The target is the REP element-mobilizing transposase RayT from Algoriphagus.

Target sequence: MPQSLAKVYLHIVFSTKNRISIIQDEVRPLAQAYFVQVGANLGSFTEEIFMMPDHIHWLCTLPRTITIADLVKNVKISSSIKYKELIHRDFEWQKGYGAFSVSQSKLETVKSISKTSWRIIKN

Starting nanobody, numbered sequentially along the chain: EVQLVESGGGLVQPGGSLRLSCVGSGRYGHILAMGWYRQAPGQEPEFLARIRISLRTEYADSVKGRFTISRDLAKSTVYLQMDYLKPEDTAVYYCNAVYTDRDDPAWGQGTQVTVSS

This is the structural model for those sequences.
């Protein structure tokens, strides 16, 4: 069998340089589509993405072939080049990022209304 | 510490409207989704609506077309606009939030909605 059993979901967050609010509503869909494609080219599949005006939330898979640091570095480089054209000539990402594991069950809770969360509601 | 506080409940006539708010206290965090649920006396709890971090929304069939969930991206706040209310919508309404860094969702304490003539 060619594939090992490794499925790692990450919630990755990072900000624009100095947290400036530079990502406008009009460009968000195109910017997000580009980001998703860059991730896919690295073997990272996007589950959810949202670009706030000053930061990004990216819920994705970690490819088995690269590190978290390499994934983030490559998406920042490619998107920064594109976003200088698409968004603003002074576009830059802030150095640093957050990356947090997300369980399959939590991902399913986020994505499915057919799964009741009643078992976990506090009485 | 994360706390969720619902507001906007009250008494309304059939056919009326209400807007519920749910405000998170605490500095974070990485909220993956927020949602609304309700429970009427003697009934099982019912999912109503969810909004994901991507702003994708999902609705229970019982409220689709009448209820609208939305989110203030500048705040940890979610809203439920409820239109064309019916007596069967009478219940306690709860919000919740699913976080990356918590095992269980955070829940509010609920706000009463009563639809009566």
């Amino acid at each position: 069998m060619p594939q090992s059993l490794a499925k790692v979901y990450l919630h990755i967050v990072f900000s624009t340089k100095n947290r400036i609010s530079i990502i406008q509503d009009e460009v968000r869909p195109l910017a997000q589509a580009y980001f998703v494609q860059v991730g896919a080219n690295l073997g990272s599949f996007t589950e959810e993405i949202f670009m706030m005006p000053d930061h990004i939330h990216w819920l994705c898979t970690l490819p088995r072939t690269i590190t978290i640091a390499d994934l983030v570095k490559n998406v920042k480089i490619s998107s920064s080049i594109k976003y200088k054209e698409l968004i603003h000539r002074d576009f830059e990402w802030q150095k640093g990022y957050g990356a947090f594991s997300v369980s399959q069950s939590k991902l399913e809770t986020v994505k499915s209304i057919s799964k009741t969360s009643w078992r976990i509601i506090k009485n | 510490e994360v706390q969720l506080v619902e507001s906007g409940g009250g008494l309304v006539q059939p056919g009326g409207s209400l807007r519920l708010s749910c405000v998170g206290s605490g500095r974070y965090g990485h909220i993956l989704a927020m949602g609304w649920y309700r429970q009427a006396p003697g009934q099982e709890p019912e999912f109503l609506a969810r909004i994901r971090i991507s702003l994708r929304t999902e609705y229970a069939d019982s409220v689709k077309g009448r209820f609208t969930i939305s989110r203030d991206l500048a705040k940890s706040t979610v809203y439920l606009q409820m239109d064309y209310l019916k007596p069967e919508d009478t219940a306690v309404y709860y919000c919740n939030a699913v976080y990356t860094d918590r095992d269980d969702p955070a829940w509010g304490q609920g706000t009463q909605v009563t639809v009566s003539s």

All structures and binding outcomes described here are computed predictions, not measurements.

## Trial 1

G29I/I53F/E58D is predicted to improve binding over the starting design. In CDR1, I29 reaches target V13 and H57, where glycine makes no lasting contact. In CDR2, F53 keeps the contact with target H57 and adds E48, I49 and L59, while D58 settles against target I113. Greater nonpolar burial plausibly helps, although no single replacement can be credited. All three carry forward as the running best.

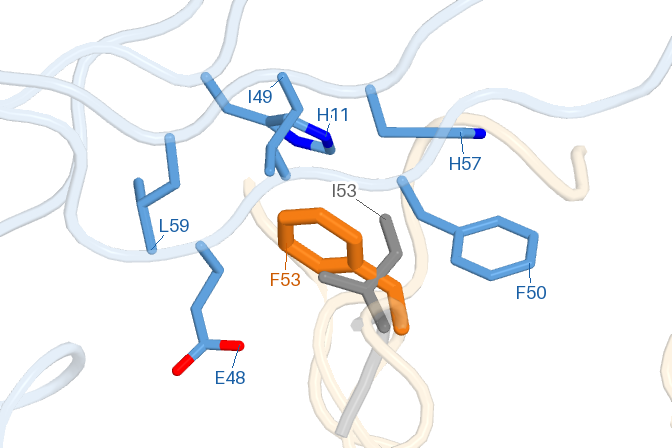
I53F beside target E48, I49, H57 and L59, with the old side chain gray, the new one orange and target residues blue. Throughout, dashed lines are the polar contacts of just the one model drawn; the discussion ignores those that don't recur across predictions.

## Trial 2

R50W/T100M/R102W is predicted to bind worse than the running best. In CDR3, M100 lies against target H11 and F100 but lacks threonine's hydrogen bond to H11, a possible cost. In CDR2, W50 bonds to the target backbone at V110 instead of S112. W102 simply preserves a main-chain hydrogen bond to target K106.

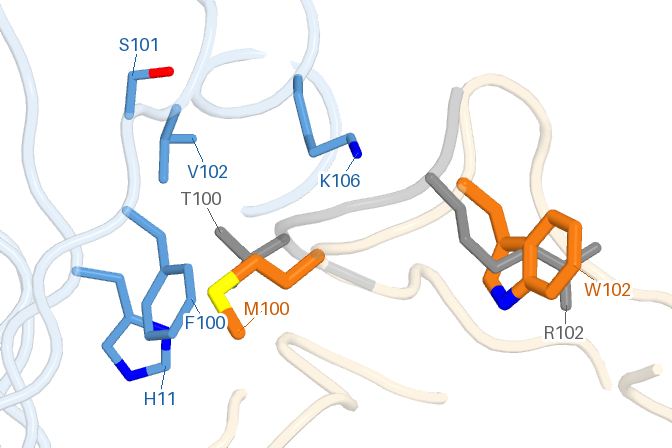
T100M/R102W near target H11, F100 and K106.

## Trial 3

With S54N/L55F/Y99W, predicted binding is much weaker, and the nanobody cannot be placed reliably. In the running best, S54 hydrogen-bonds to target E48, L55 rests on target F50, and the Y99 backbone bonds to target K106. The larger CDR2 side chains may fit poorly against this target strand.

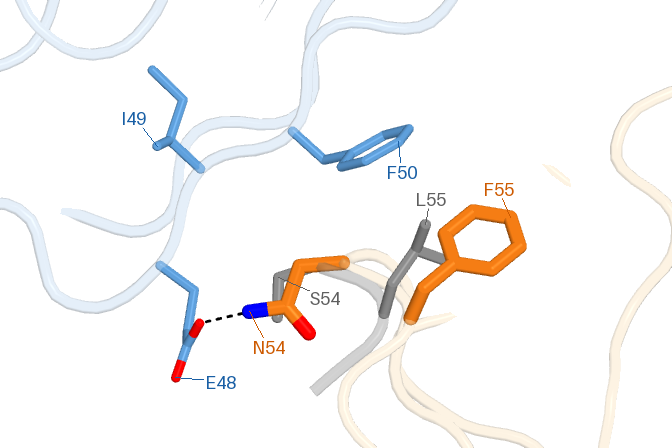
S54N/L55F alongside target E48, I49 and F50.

## Trial 4

F53R/R56Y/D58Y, all in CDR2, is disfavored by the calculation. R53 hydrogen-bonds to target H57 but gives up the ring's packing against E48, I49 and L59. Y56 loses arginine's salt bridge to target E48. Y58 spreads over target K111, S112 and I113, apparently without compensating.

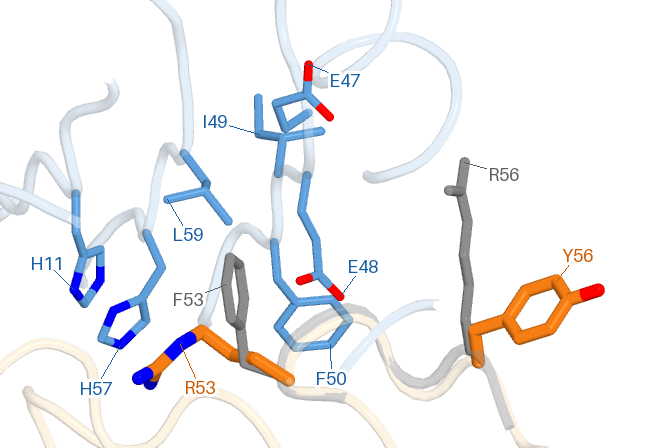
F53R/R56Y with target E48, I49, H57 and L59.

## Trial 5

L32F/S54T/Y59K is predicted to diminish binding sharply, leaving no dependable model of the complex. L32 in CDR1 ordinarily sits among target H11, K106 and V110, where a ring may be too bulky. Threonine's extra methyl could also disturb the bond from S54 to target E48. Y59 only grazes target I113.

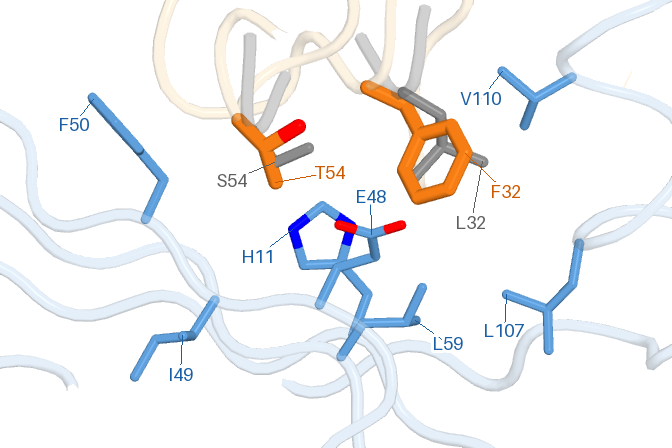
L32F/S54T near target H11, E48 and V110.

## Trial 6

Predicted binding is far weaker for F53D/Y59R/Y99V, and its bound arrangement is uncertain. Aspartate would remove the ring that covers target I49 and L59 and put a negative charge near target E48. This is a plausible cause, since Y59 is peripheral and Y99 binds through its backbone.

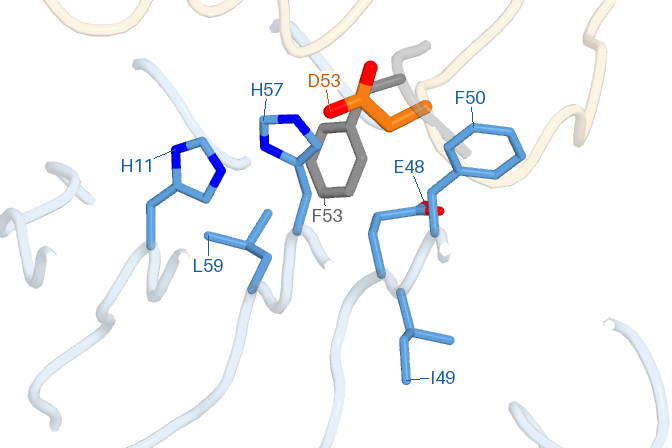
F53D among target E48, I49, H57 and L59.

## Trial 7

I29T/R50V/N96V leaves predicted binding essentially unchanged. The nanobody shifts: T29 meets target H55 instead of V13 and H57, and both new valines contact target W118. Binder position 50 loses its hydrogen bond to target S112, and R52 its salt bridge to target E48, while Y28 gains a hydrogen bond to target D54. The changes appear to cancel, and none is kept.

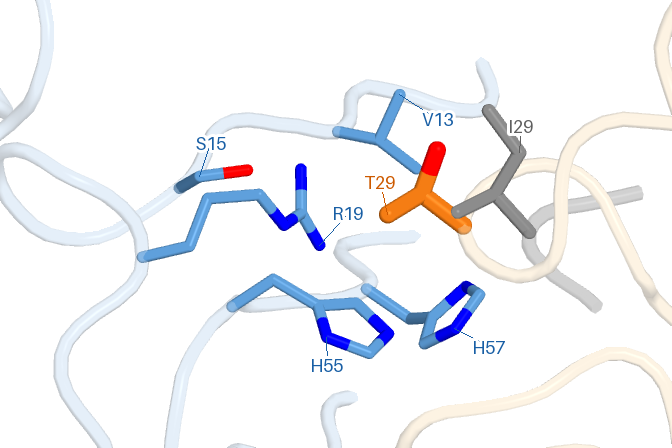
I29T beside target V13, H55 and H57.

## Trial 8

R52N/S54R/R56F is strongly disfavored by the calculation, which finds no trustworthy placement. All three original CDR2 residues engage target E48, the arginines through salt bridges and the serine through a hydrogen bond. Dismantling this polar cluster is the likely cost, and an arginine at position 54 does not appear to substitute.

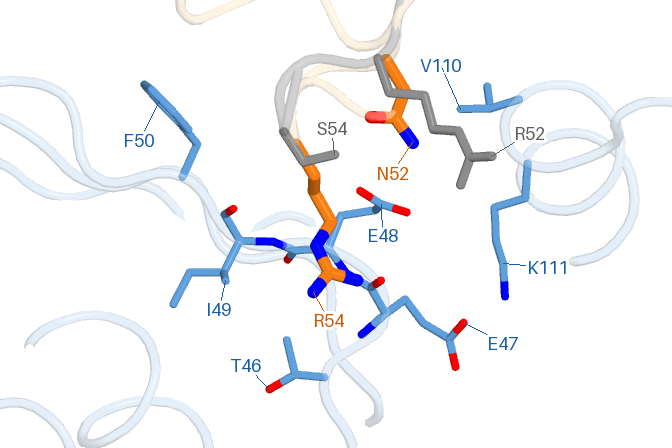
R52N/S54R overlaid on the earlier design's pose, near target E48, V110 and K111.

## Trial 9

L32E/R52E/F53A is predicted to impair binding severely, and no credible complex emerges. E32 would bring charge against nonpolar target V110, E52 would turn attraction to target E48 into repulsion, and A53 would leave target H57 and L59 less covered. Any of these could contribute.

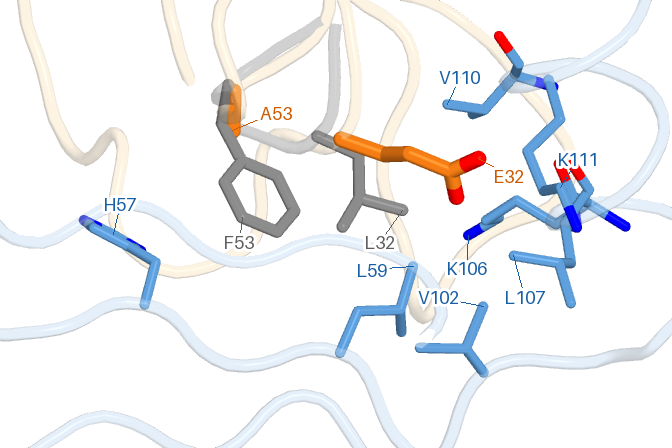
L32E/F53A superimposed on the earlier design's pose, with target H57, L59, K106 and V110.

## Trial 10

L32S/F53N/D103W is predicted to bind much worse, with its position on the target unresolved. Smaller polar residues replace the leucine at target V110 and the phenylalanine at target L59, probably sacrificing hydrophobic burial. D103 in CDR3 only brushes target K106, so its replacement is harder to interpret.

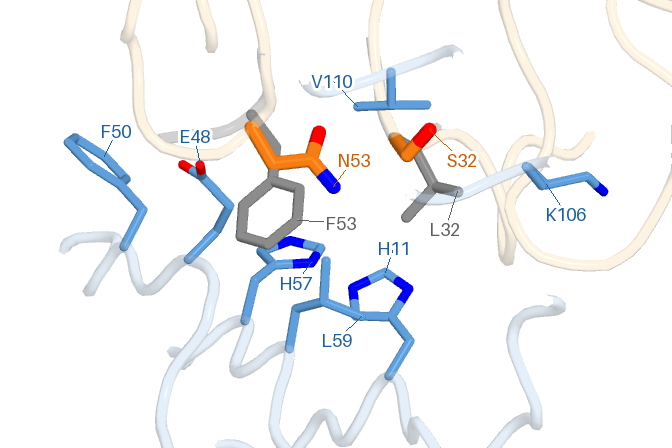
L32S/F53N placed on the earlier design's pose, near target H11, H57, L59 and V110.

## Trial 11

H30S/T100S/P105E is predicted to boost binding. S30 in CDR1 still contacts target F100. In CDR3, S100 keeps the hydrogen bond to target H11 and also packs against it, while neighboring D101 picks up target F100. E105 gives up proline's contact with target W118. Smaller side chains may let the loops settle better, but the mixed contact changes offer no clear explanation. This variant becomes the running best.

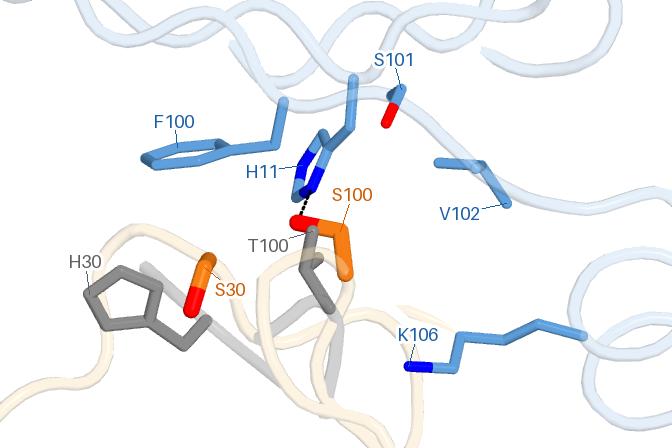
H30S/T100S beside target H11, F100 and K106.

## Trial 12

With S30T/D58W/S100V, predicted binding is much weaker. V100 touches target H11 and F100 but has no hydroxyl to bond with H11. T30 loses steady contact with target F100, and W58 trades a hydrogen bond to target S112 for packing against K111. The added nonpolar contact seems a poor substitute for these interactions.

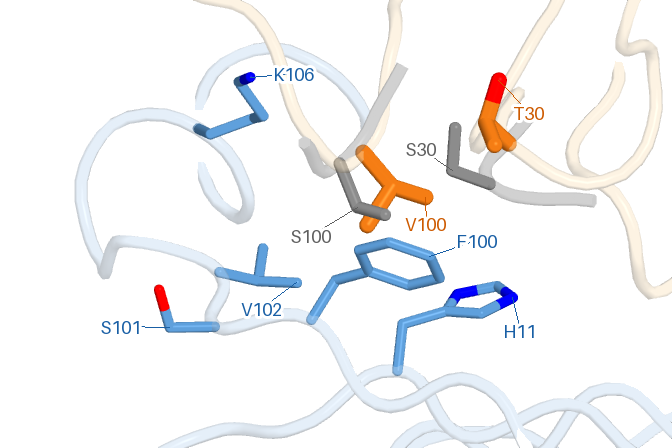
S30T/S100V with target H11, F100 and K106.

## Trial 13

I29F/L32N/R52M is heavily disfavored by the calculation and cannot be positioned with confidence. Methionine cannot reproduce the salt bridge from R52 to target E48, and N32 puts a polar amide where leucine meets target V110. Whether a ring suits the I29 site at target V13 remains unknown.

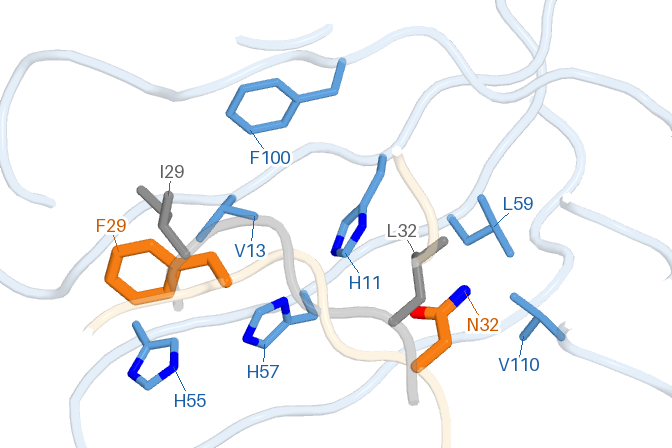
I29F/L32N near target H11, V13, H57 and V110.

## Trial 14

Y28I/Y99E/R102Y is favored by the calculation. Binder position 28 in CDR1 has no stable target contact before or after, and CDR3 positions 99 and 102 retain their backbone hydrogen bonds to target K106. The contacts therefore do not explain the gain, although a more negative loop may suit that lysine. All three replacements join the running best.

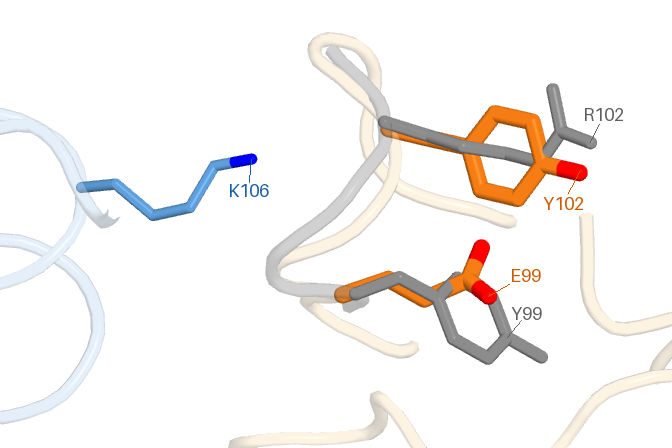
Y99E/R102Y next to target K106.

## Trial 15

I29L/L32D/R56N is predicted to diminish binding greatly, and its contacts cannot be assigned reliably. L32 in the running best nestles among target H11, V102, K106 and V110, where burying a carboxylate would probably be costly. The other replacements look milder, as L29 stays hydrophobic and R56 now only skims target E48.

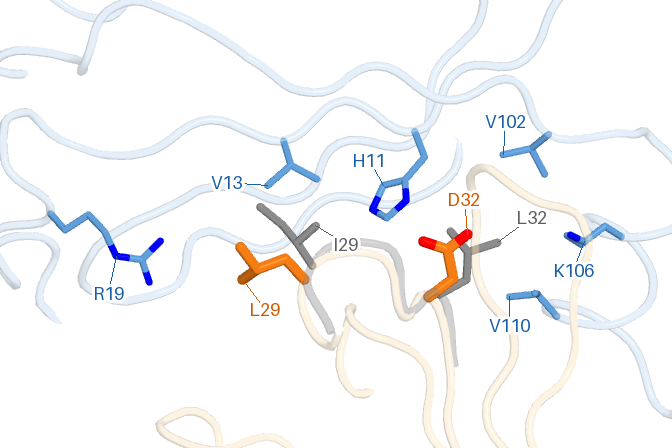
I29L/L32D overlaid on the earlier design's pose, with target H11, V13, V102 and V110.

## Trial 16

S54T/L55I/D101E is predicted to bind far worse, yielding no convincing complex. The original residues contact target E48, F50 and F100, respectively. Each replacement is chemically conservative, but threonine and isoleucine branch close to the backbone and may distort CDR2 where it meets the target strand.

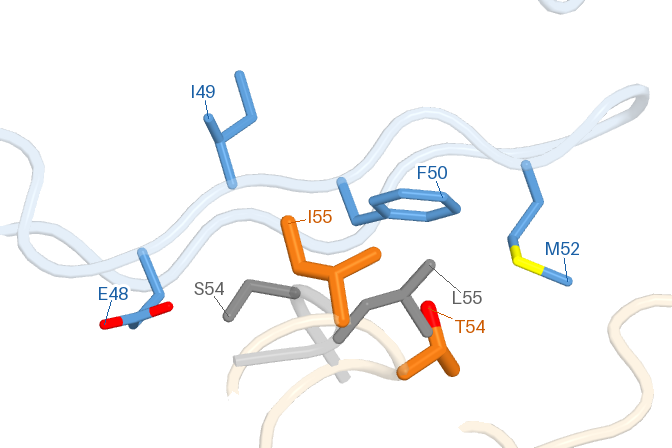
S54T/L55I mapped onto the earlier design's pose, beside target E48, F50 and M52.

## Trial 17

R52L/L55W/S100A is predicted to impair binding substantially. L52 still touches target E48 and V110 but loses the salt bridge and the hydrogen bonds to the target backbone at V110 and K111. A100 loses the bond to target H11. W55 extends from target F50 to M52, which apparently cannot offset the missing polar interactions.

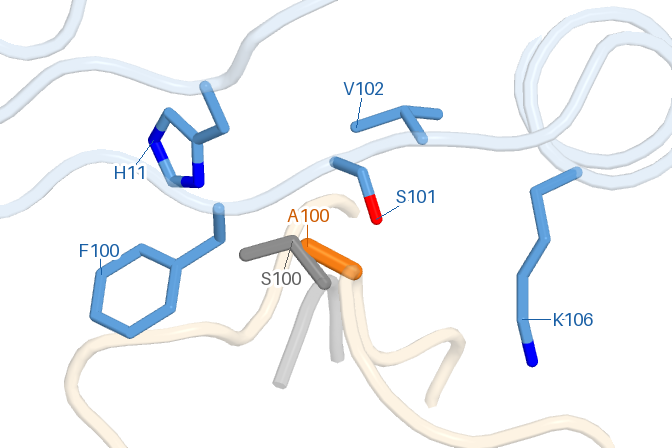
S100A near target H11, F100, S101 and V102.

## Trial 18

For R52Q/F53Q/S100R, predicted binding is far weaker and the bound geometry is unclear. Q52 lacks the charge that pairs with target E48, and Q53 lacks the ring that lies against target I49, F50, H57 and L59. R100 may also be too long for serine's place beside target H11.

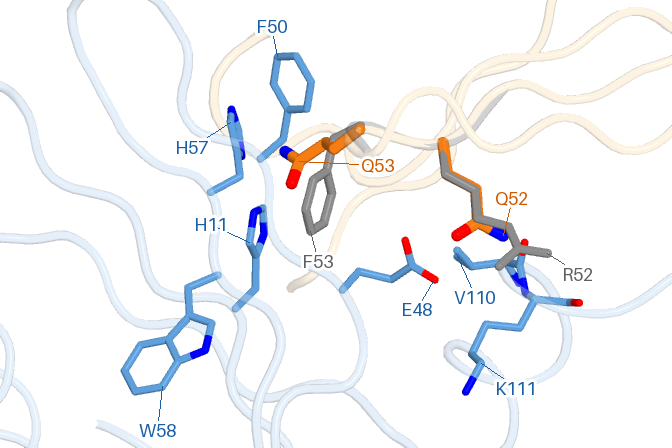
R52Q/F53Q superimposed on the earlier design's pose, with target E48, F50, H57 and K111.

## Trial 19

L32N/R50T/Y102D is strongly disfavored by the calculation, again without a reliable placement. N32 would make a largely nonpolar contact polar, and T50 is probably too short to keep arginine's hydrogen bond to the backbone of target T109. Y102 binds target K106 through its main chain, so the effect of aspartate there is unclear.

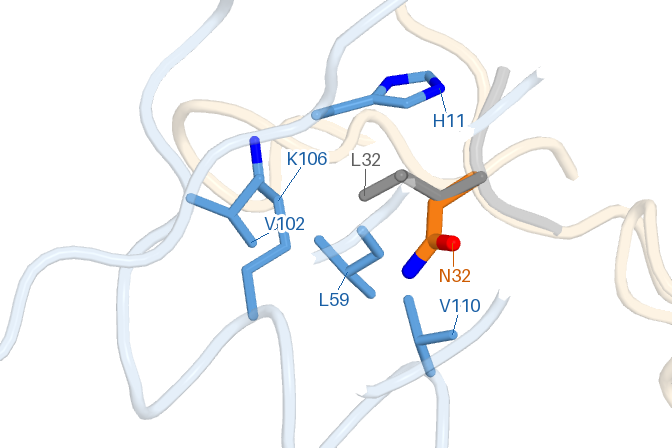
L32N placed on the earlier design's pose, among target H11, V102, K106 and V110.

## Final design

The overall best comes from trial 14 and combines G29I/I53F/E58D, H30S/T100S/P105E and Y28I/Y99E/R102Y. It is predicted to bind far better than the starting nanobody, with a confidently modelled interface.

Final sequence: EVQLVESGGGLVQPGGSLRLSCVGSGRIISILAMGWYRQAPGQEPEFLARIRFSLRTDYADSVKGRFTISRDLAKSTVYLQMDYLKPEDTAVYYCNAVESDYDDEAWGQGTQVTVSS

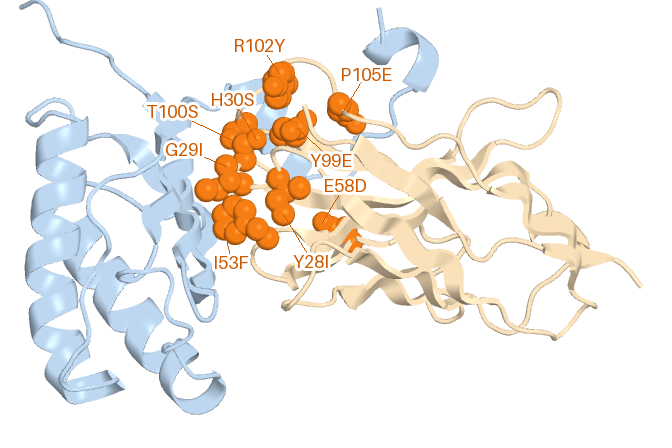
The final complex, with the target pale blue, the binder pale orange and side chains that differ from the start as orange spheres.

## What the predictions favor

Because replacements come in groups, preferences at single positions are inferences. The predictions favor a hydrophobic center on the binder, with leucine at position 32 against target H11, V102, K106 and V110, and phenylalanine at 53 against target I49, F50, H57 and L59. Around it, I29 covers target V13, while L55 and framework L73 cover target F50.

The favored polar contacts come from a positive R52 and a small, hydroxyl-bearing S54 at target E48, and from a small hydroxyl-bearing residue at binder position 100, which bonds to target H11. Binder positions 99 and 102 hold target K106 through their backbones and allow some side-chain variety.

The calculations argue against polar, charged or bulkier residues at binder position 32, losing the ring at 53, and losing the hydroxyl at 100. Every variant that replaces R52, S54 or L55 is also predicted to bind far worse, even when the changes are conservative, so these side chains are best preserved.